Case Study: A Two-Helix and Strand Minibinder on the Open Strands of a Pentapeptide Repeat Protein

The target was a pentapeptide repeat-containing protein from Deinococcus, a member of a family whose chains coil into a regular stack of short strands. The binder covered its N-terminal end. There, target strands from Ala9 to Thr17 offered a nonpolar patch centred on Leu11 and Phe16, with Leu6, Ala9 and Val14 close by. Target Arg5, Arg13 and Arg20 lay around it in loops, giving the patch a positively charged rim. The strands also presented backbone groups able to hydrogen-bond with a strand from a partner.

Target sequence: MSGARLEDAALERVQFTDCRLLGLQAAHARLRHVALTRVPAPLSVWVKADAVHLRLDDCDLTEAVFMDADLPGLILRACRLPRTDLRGARLAGADLRSSDLRGLRVTPRELEGVTVDATQLPDLAHLLGVRVGESLPDPDALP

The starting binder was a minibinder of 83 residues. Its helix 2 (Val32 to Ser43) lay over the nonpolar patch, helped by Phe29 of helix 1, while its strand 4 (Ser75 to Tyr79) and the loop after it ran beside the target strands.

Starting binder sequence: DKFIFEITIPNMTKKDAKKEAKKALRKVFGDVMDDILDSIFESYPDDDKLEIRSRFDGDDLLKLEIRSLNDGKTSEITYFNDQ

The predicted pose of the binder on its target:
């Protein structure tokens, strides 16, 4: 895990664009008004990070870990989240619309109060124990 | 008084470009960004020629851009001051 070390660091009002931050070590980082745009950050670690007004846009967070992170108002736009682990994160007011939620590791508890769009709900249905089937034909539209 | 200007240093070795980027960011962030810059620069080949463009408001860095002269790839760090 030789990614950039941000453990216990404080950053404010900074945007990273097209920066490769694989394996970023952000445990206990304190972030305020930080944005990442087109930043590959797979395997990044955000355990117990404290981040207010964090925005990630078009970022790869494959296998990133956010255990116990405090992320009020987190915005994830157009991000890829396979095996990204949000279990234990506090996501009050987070907005995940437009991100790919397939393979996201989360429980219903973390998603309370989080905004998604309708197209994302099938990817979360398994958290309720339901299966998503294809729509049945409209009987009035049959030939 | 605001005094906005931009410095462009073309055709640097990777070692020299990293040194200049660290110098510029330390004025705003201290050394907290050093490891991030090391990671960013690892994404550029060792024999690449790089251009560093820095925009300032007085002594305050507003934007740092790293650009590869080999393939045009860029990386950018922006300090934004609208609340």
């Amino acid at each position: 895990m030789s990614g950039a070390r941000l453990e216990d660091a404080a950053l404010e009002r900074v945007q990273f664009t097209d920066c490769r931050l694989l394996g970023l070590q952000a445990a206990h980082a304190r972030l305020r008004h930080v944005a990442l745009t087109r930043v590959p950050a797979p395997l990044s670690v955000w355990v117990k990070a404290d981040a207010v007004h964090l925005r990630l846009d078009d970022c790869d967070l494959t296998e990133a870990v956010f255990m116990d992170a405090d992320l009020p108002g987190l915005i994830l736009r157009a991000c890829r989240l396979p095996r990204t682990d949000l279990r234990g994160a506090r996501l009050a007011g987070a907005d995940l619309r437009s991100s790919d939620l397939r393979g996201l590791r989360v429980t219903p508890r973390e998603l309370e109060g989080v905004t998604v769009d309708a197209t994302q709900l099938p990817d979360l249905a398994h958290l309720l124990g339901v299966r998503v089937g294809e729509s049945l034909p409209d009987p009035d539209a049959l030939p | 008084d605001k005094f906005i200007f931009e410095i462009t240093i073309p055709n640097m070795t990777k070692k020299d470009a990293k040194k200049e980027a660290k110098k510029a960011l330390r004025k705003v962030f201290g050394d907290v960004m050093d490891d991030i810059l090391d990671s960013i620069f690892e994404s550029y080949p060792d024999d690449d020629k790089l251009e560093i463009r820095s925009r300032f408001d007085g002594d305050d860095l507003l934007k740092l851009e790293i650009r590869s002269l080999n393939d045009g790839k860029t990386s950018e760090i922006t300090y934004f001051n609208d609340q």

All structures and binding effects described here were computed, not measured, and whether any of these designs truly binds is unknown. Each mutant is compared with the parent sequence, meaning the best design up to that point.

1. The first mutant carried two substitutions, aspartate 35 to serine and phenylalanine 80 to leucine. Asp35, on helix 2, had formed a salt bridge with target Arg5 and touched Ala4. Phe80, in the loop after strand 4, had lain against target Arg13, Val14 and Gln15 and shared a backbone-to-backbone hydrogen bond with Arg13. Together the substitutions probably improved binding, according to the prediction, and both were carried forward. Ser35 replaced the salt bridge with a side-chain hydrogen bond to the backbone of Arg5. Leu80 kept the backbone bond but touched only Arg13. The contacts became fewer, so they do not explain the gain.

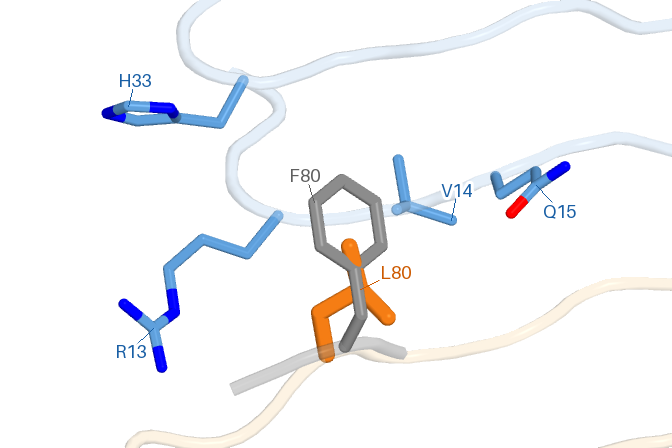
Phenylalanine 80 to leucine, with the old side chain in gray, the new one in orange, and target Arg13, Val14, Gln15 and His33 in blue. Dashes in these pictures mark polar contacts in a single prediction; only those that persist from model to model count as bonds in the text.

2. The next mutant combined serine 75 to threonine, glutamate 76 to asparagine and asparagine 81 to tyrosine. On strand 4, the Ser75 side chain had hydrogen-bonded to the backbone of target Asp18, and Glu76 had paired with Thr17 through backbone alone. Asn81, in the loop, had only grazed Arg13. It was this triple mutant that was evaluated, and the result was predicted to be a looser binder of the target than the parent sequence, which was kept. All of these interactions survived, so the contacts offer no explanation.

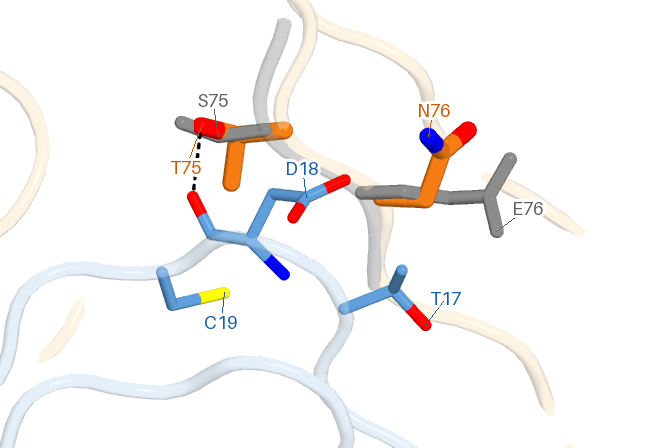
Serine 75 to threonine and glutamate 76 to asparagine, near target Thr17, Asp18 and Cys19.

3. Here isoleucine 36 to asparagine was joined by asparagine 81 to valine. Ile36 sat mid-helix, pressed against target Ala4, Leu6 and Phe16; Asn81 lay at the edge, near Arg13. The pair likely made the binder, relative to the parent sequence, a much looser one by prediction, and neither substitution was kept. The model could not place this mutant reliably on the target, so no new contacts can be read. A plausible reason is that asparagine put a polar group where the target offered a nonpolar surface.

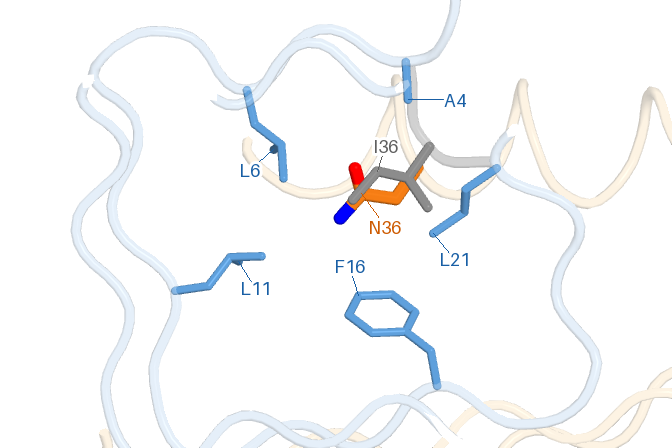
Isoleucine 36 to asparagine, with the mutant laid onto the earlier design's pose, beside target Ala4, Leu6, Leu11, Phe16 and Leu21.

4. Three substitutions came together: valine 32 to glutamate, serine 43 to aspartate and aspartate 82 to lysine. Val32 had lightly touched target Leu6, Ala9 and Leu11, Ser43 had rested on Arg20 at the far end of helix 2, and Asp82 had skimmed Arg13. In combination they probably impaired binding, by prediction, and the parent sequence stood. Asp43 gained a salt bridge with Arg20, but Glu32 now only brushed Arg5 and Leu6, and binder Tyr79 shifted from Arg13 to Val14. The loss may reflect a charged side chain at position 32 facing a largely nonpolar surface.

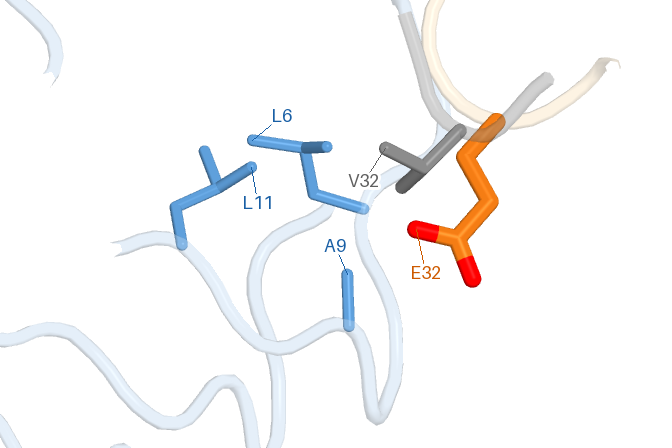
Valine 32 to glutamate, near target Leu6, Ala9 and Leu11.

5. Two strand residues changed, glutamate 76 to proline and threonine 78 to lysine. Each had held the target by a backbone-to-backbone hydrogen bond, Glu76 with Thr17 and Thr78 with Gln15. It was this double mutant that was evaluated, and the resulting binder was predicted to be far looser on the target than the parent sequence, which remained in place. Neither new residue kept a lasting contact, and Tyr79 lost its hold on Arg13. Proline is the likelier cause, since its backbone nitrogen carries no hydrogen and it fits poorly into paired strands.

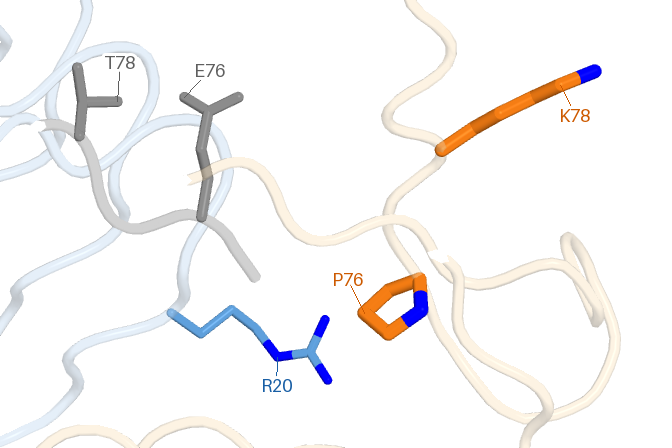
Glutamate 76 to proline and threonine 78 to lysine, with the old binder laid onto the new pose, near target Arg20.

6. This mutant joined isoleucine 36 to valine with serine 43 to aspartate and aspartate 82 to lysine. In the parent, Ile36 filled the space by target Ala4, Leu6 and Phe16, Ser43 touched Arg20, and Asp82 grazed Arg13. The substitutions likely made the binder, relative to the parent sequence, neither tighter nor looser in the prediction, and they were not carried forward. Val36 no longer reached Phe16, and Met33 lost Leu11, while Asp43 formed a salt bridge with Arg20. The new charge pair may have offset the thinner nonpolar contact.

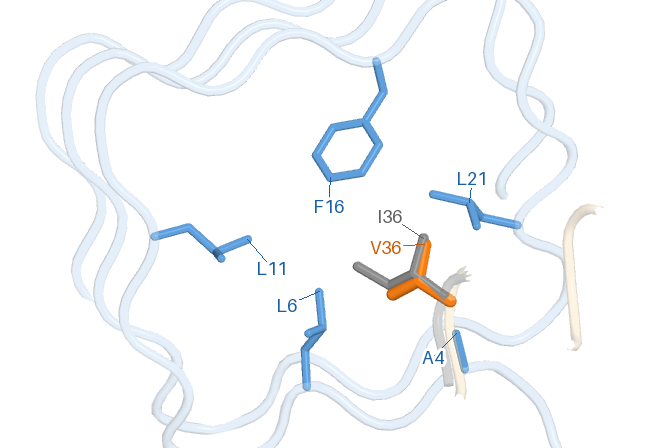
Isoleucine 36 to valine, near target Ala4, Leu6, Leu11, Phe16 and Leu21.

7. The end of strand 4 and its loop changed next: tyrosine 79 to arginine, leucine 80 to histidine and aspartate 82 to glutamate. All three parent residues bordered target Arg13, with Leu80 also bonded to it through backbone. The combination probably made no difference to binding, by prediction, and the parent sequence was retained. His80 kept the backbone bond and added a hydrogen bond to Gln15, whereas Arg79 merely grazed Arg13, as did Glu82. The added bond may have been balanced by two like charges, Arg79 and Arg13, lying near each other.

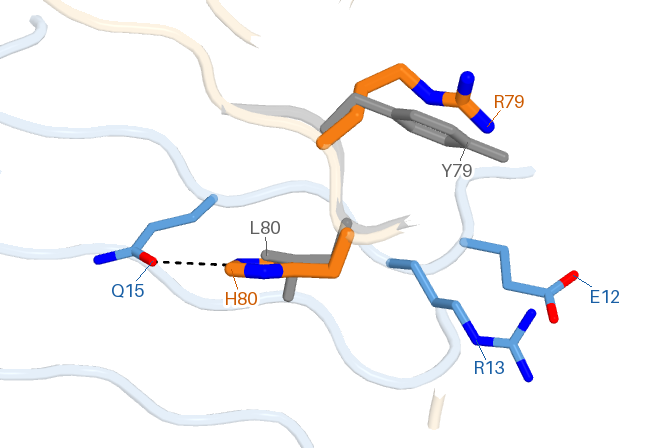
Tyrosine 79 to arginine and leucine 80 to histidine, near target Glu12, Arg13 and Gln15.

8. Serine 39 to tyrosine was paired with glutamate 76 to phenylalanine. Ser39, on helix 2, had fitted against target Ala4, its side chain hydrogen-bonded to the backbone of Arg20; Glu76 had paired with Thr17 by backbone. It was this double mutant that was evaluated, and it was predicted to be a looser binder of the target than the parent sequence, which was kept. Tyr39 spread over Gly3, Ala4, Leu21 and Leu22 and bonded to the backbone of Leu22 instead. Phe76 added contact with Thr17. Yet binder Ser35 and Ile36 both lost Ala4, perhaps crowded away by the larger tyrosine.

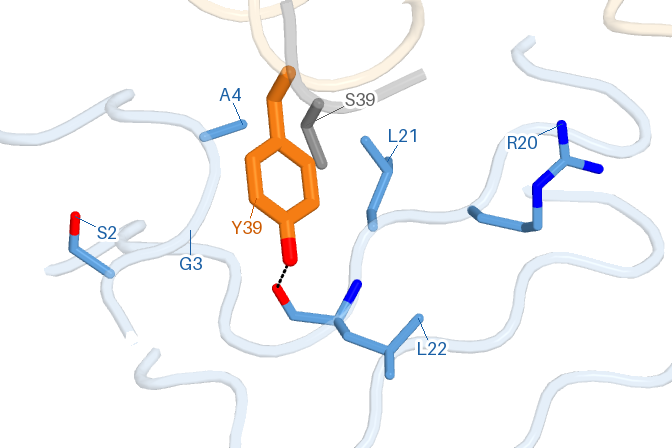
Serine 39 to tyrosine, near target Ser2, Gly3, Ala4, Arg20, Leu21 and Leu22.

9. The substitutions were serine 43 to alanine, glutamate 76 to arginine and aspartate 82 to asparagine. Ser43 had lain on target Arg20, Glu76 had used only its backbone with Thr17, and Asp82 had skimmed Arg13. They likely made the binder, relative to the parent sequence, neither tighter nor looser in the computed ranking, and the parent was unchanged. Ala43 still covered Arg20, while Asn82 let go of Arg13. Arg76 gained a salt bridge with target Asp18 but also came close to target Arg38, so attraction and repulsion may have roughly cancelled.

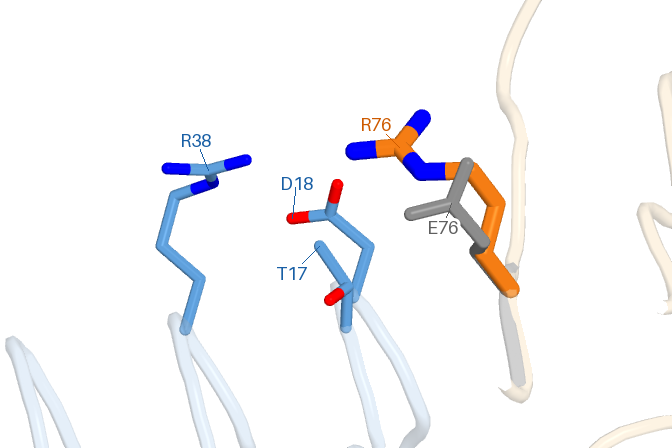
Glutamate 76 to arginine, near target Thr17, Asp18 and Arg38.

10. Glutamate 76 to glycine came with leucine 80 to valine. Both parent residues held the target through backbone hydrogen bonds, Glu76 with Thr17 and Leu80 with Arg13, and the Leu80 side chain also covered Arg13. Together they probably impaired binding, by prediction, and neither was kept. Both backbone bonds remained, and Val80 still touched Arg13. The contacts therefore leave the loss unexplained, and the two substitutions cannot be told apart.

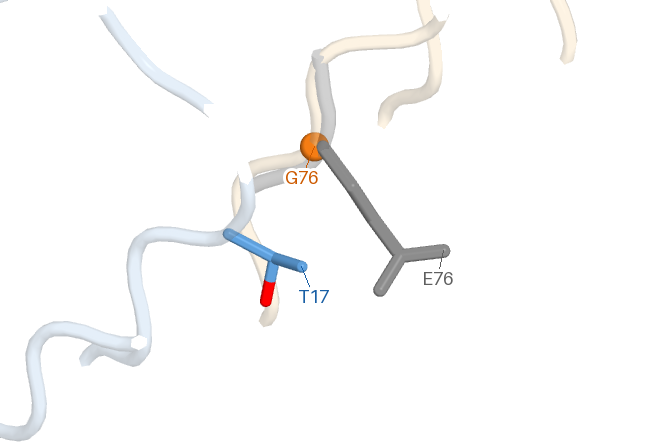
Glutamate 76 to glycine, near target Thr17.

11. Glutamate 76 to threonine was made with asparagine 81 to methionine. Glu76 had met target Thr17 by backbone only, and Asn81 had hovered beside Arg13. It was this pair that was evaluated, and the resulting binder was predicted to be about as tight on the target as the parent sequence, which was kept. Thr76 preserved the backbone bond, Met81 stayed at the margin, and Tyr79 gained a hydrogen bond to Arg13. With the main strand contact intact, little change is unsurprising.

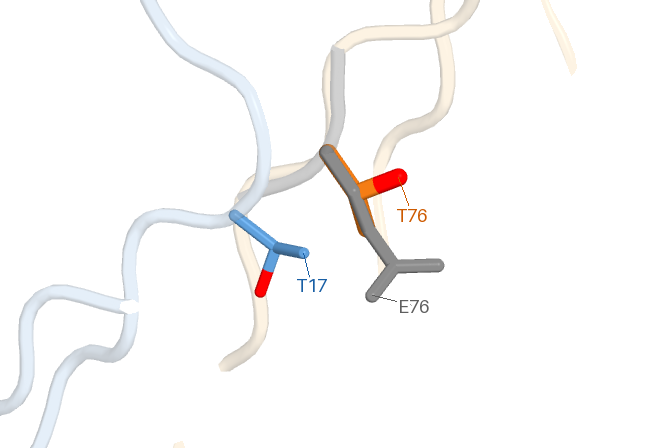
Glutamate 76 to threonine, near target Thr17.

12. Two helix 2 residues changed, methionine 33 to alanine and serine 35 to phenylalanine. Met33 had lain across target Leu11 and Phe16; Ser35 had touched Ala4 and Arg5 and hydrogen-bonded to the backbone of Arg5. The pair likely made the binder, relative to the parent sequence, much looser by prediction, and the parent stood. Ala33 had no lasting contact, Phe35 only skimmed Ala4, and Ile36 lost Ala4, though Val32 now rested on Ala9. Alanine was probably too short to replace methionine's nonpolar contact, but the share due to Phe35 is unknown.

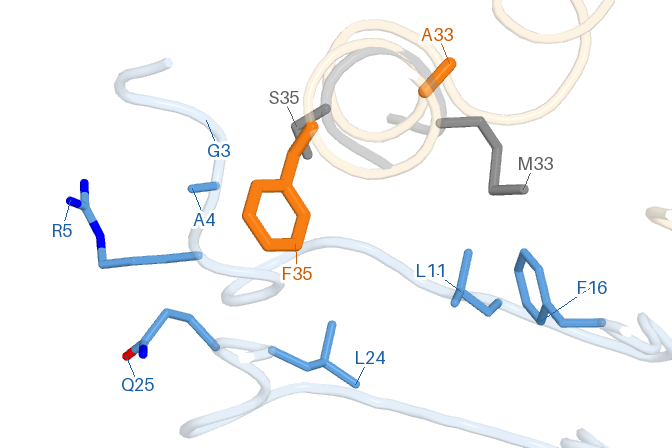
Methionine 33 to alanine and serine 35 to phenylalanine, near target Gly3, Ala4, Arg5, Leu11, Phe16, Leu24 and Gln25.

13. Isoleucine 36 to methionine was combined with leucine 80 to methionine and aspartate 82 to glutamate. Ile36 had filled the nonpolar patch at target Ala4, Leu6 and Phe16, while Leu80 and Asp82 had bordered Arg13. The three substitutions probably impaired binding, and by a large margin in the prediction; none was kept. Met36 held all the old contacts and added Leu21, Met80 kept its backbone bond, and Glu82 pressed more firmly on Arg13. The contacts do not account for so large a loss.

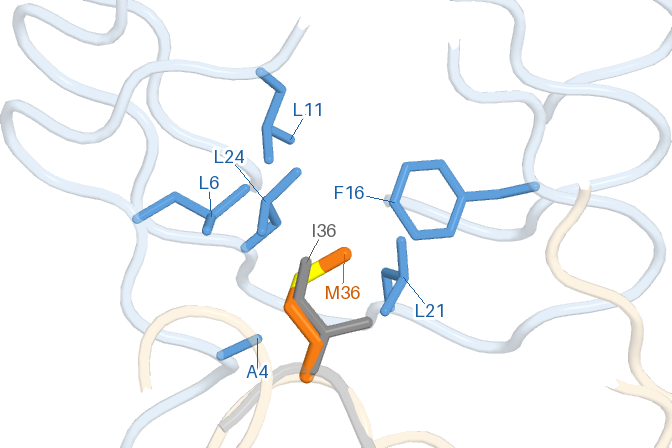
Isoleucine 36 to methionine, near target Ala4, Leu6, Leu11, Phe16, Leu21 and Leu24.

14. Strand 4 received two histidines, from threonine 74 and threonine 78. Thr74 had barely met target Asp18, and Thr78 had paired with Gln15 through backbone. It was this double mutant that was evaluated, and the resulting binder was predicted to be looser on the target than the parent sequence, which remained. Both residues kept their former contacts, so the cause is not visible at the interface.

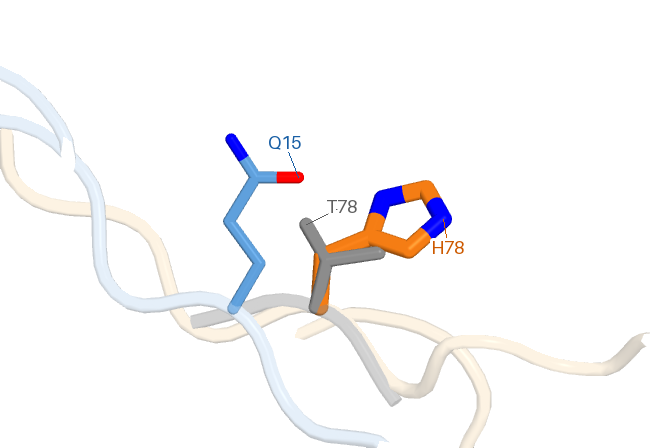
Threonine 78 to histidine, near target Gln15.

15. Methionine 33 to leucine was joined by asparagine 81 to proline. Met33 had spanned target Leu11 and Phe16, and Asn81 had lain loosely by Arg13. The pair likely made the binder, relative to the parent sequence, a far looser one by prediction, and neither was carried forward. Pro81 stayed beside Arg13, but Leu33 made no lasting contact. Though leucine is also nonpolar, its shorter side chain may not have reached the patch.

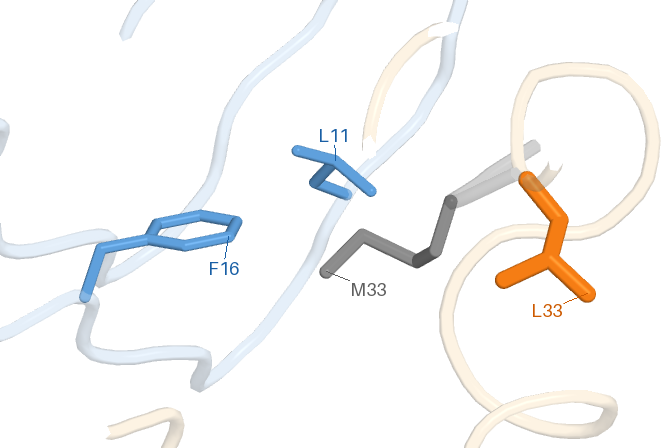
Methionine 33 to leucine, near target Leu11 and Phe16.

16. This mutant brought together serine 43 to aspartate, tyrosine 79 to valine and asparagine 81 to proline. Ser43 had rested on target Arg20, Tyr79 on Arg13, and Asn81 at the fringe of Arg13. Together they probably improved binding, by prediction, and all three were carried forward. Asp43 formed a salt bridge with Arg20, a pairing of opposite charges that may have helped. It cannot be the whole account, since earlier mutants with Asp43 had shown no gain. Val79 and Pro81 only grazed Arg13, while Met33 lost Leu11 and Ser35 lost Ala4.

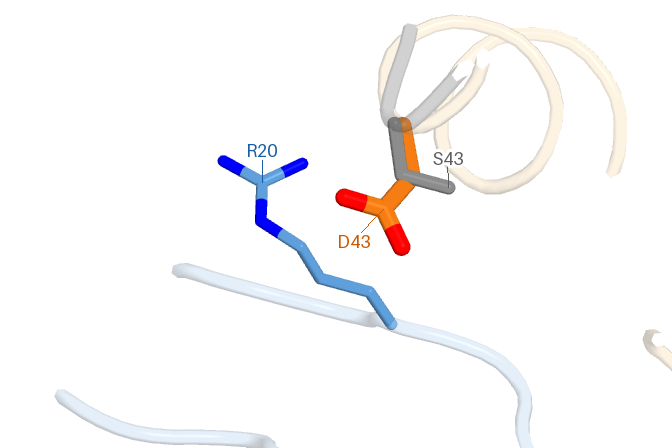
Serine 43 to aspartate, near target Arg20.

This last mutant was the best design overall, predicted to bind far better than the starting binder. It differed from the start by Ser35, Asp43, Val79, Leu80 and Pro81. In its final model, Leu80 again touched target Val14 and Gln15 as well as Arg13, and Asp82 formed a salt bridge with Arg13.

Final binder sequence: DKFIFEITIPNMTKKDAKKEAKKALRKVFGDVMDSILDSIFEDYPDDDKLEIRSRFDGDDLLKLEIRSLNDGKTSEITVLPDQ

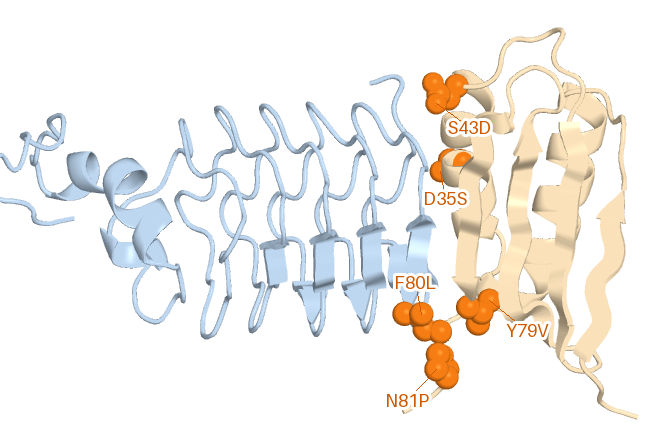
The whole final complex, with the target in pale blue, the binder in pale orange, and the side chains that differ from the start as orange spheres.

What this target wants from a binder, as far as the predictions show, is a nonpolar helix face beside a well-paired strand. On helix 2, they favor methionine at 33 and isoleucine at 36, over target Leu11, Phe16, Leu6 and Ala4. Alanine or leucine at 33, and asparagine or methionine at 36, appeared only in much weaker mutants, each with other substitutions; valine at 36 was tolerated in its one combination. Phe29 and Ile40 also made nonpolar contacts but were never varied. A nonpolar residue is the safer choice at 32, and small serines suit 35 and 39, where their side chains can bond to target backbone.

Around the rim, the predictions favor negative charge facing target Arg20 and Arg13. Aspartate at 43 formed its salt bridge each time, though it brought a gain only in the final combination. On the strand, the backbone pairing of 76 and 78 with Thr17 and Gln15 matters most. Position 76 accepted arginine or threonine, but proline is best avoided there, and changes at 78 came only with losses. Leucine is the favored choice at 80, with histidine tolerated in one combination. Valine at 79 and proline at 81 belong to the best design, but their separate effects remain unknown.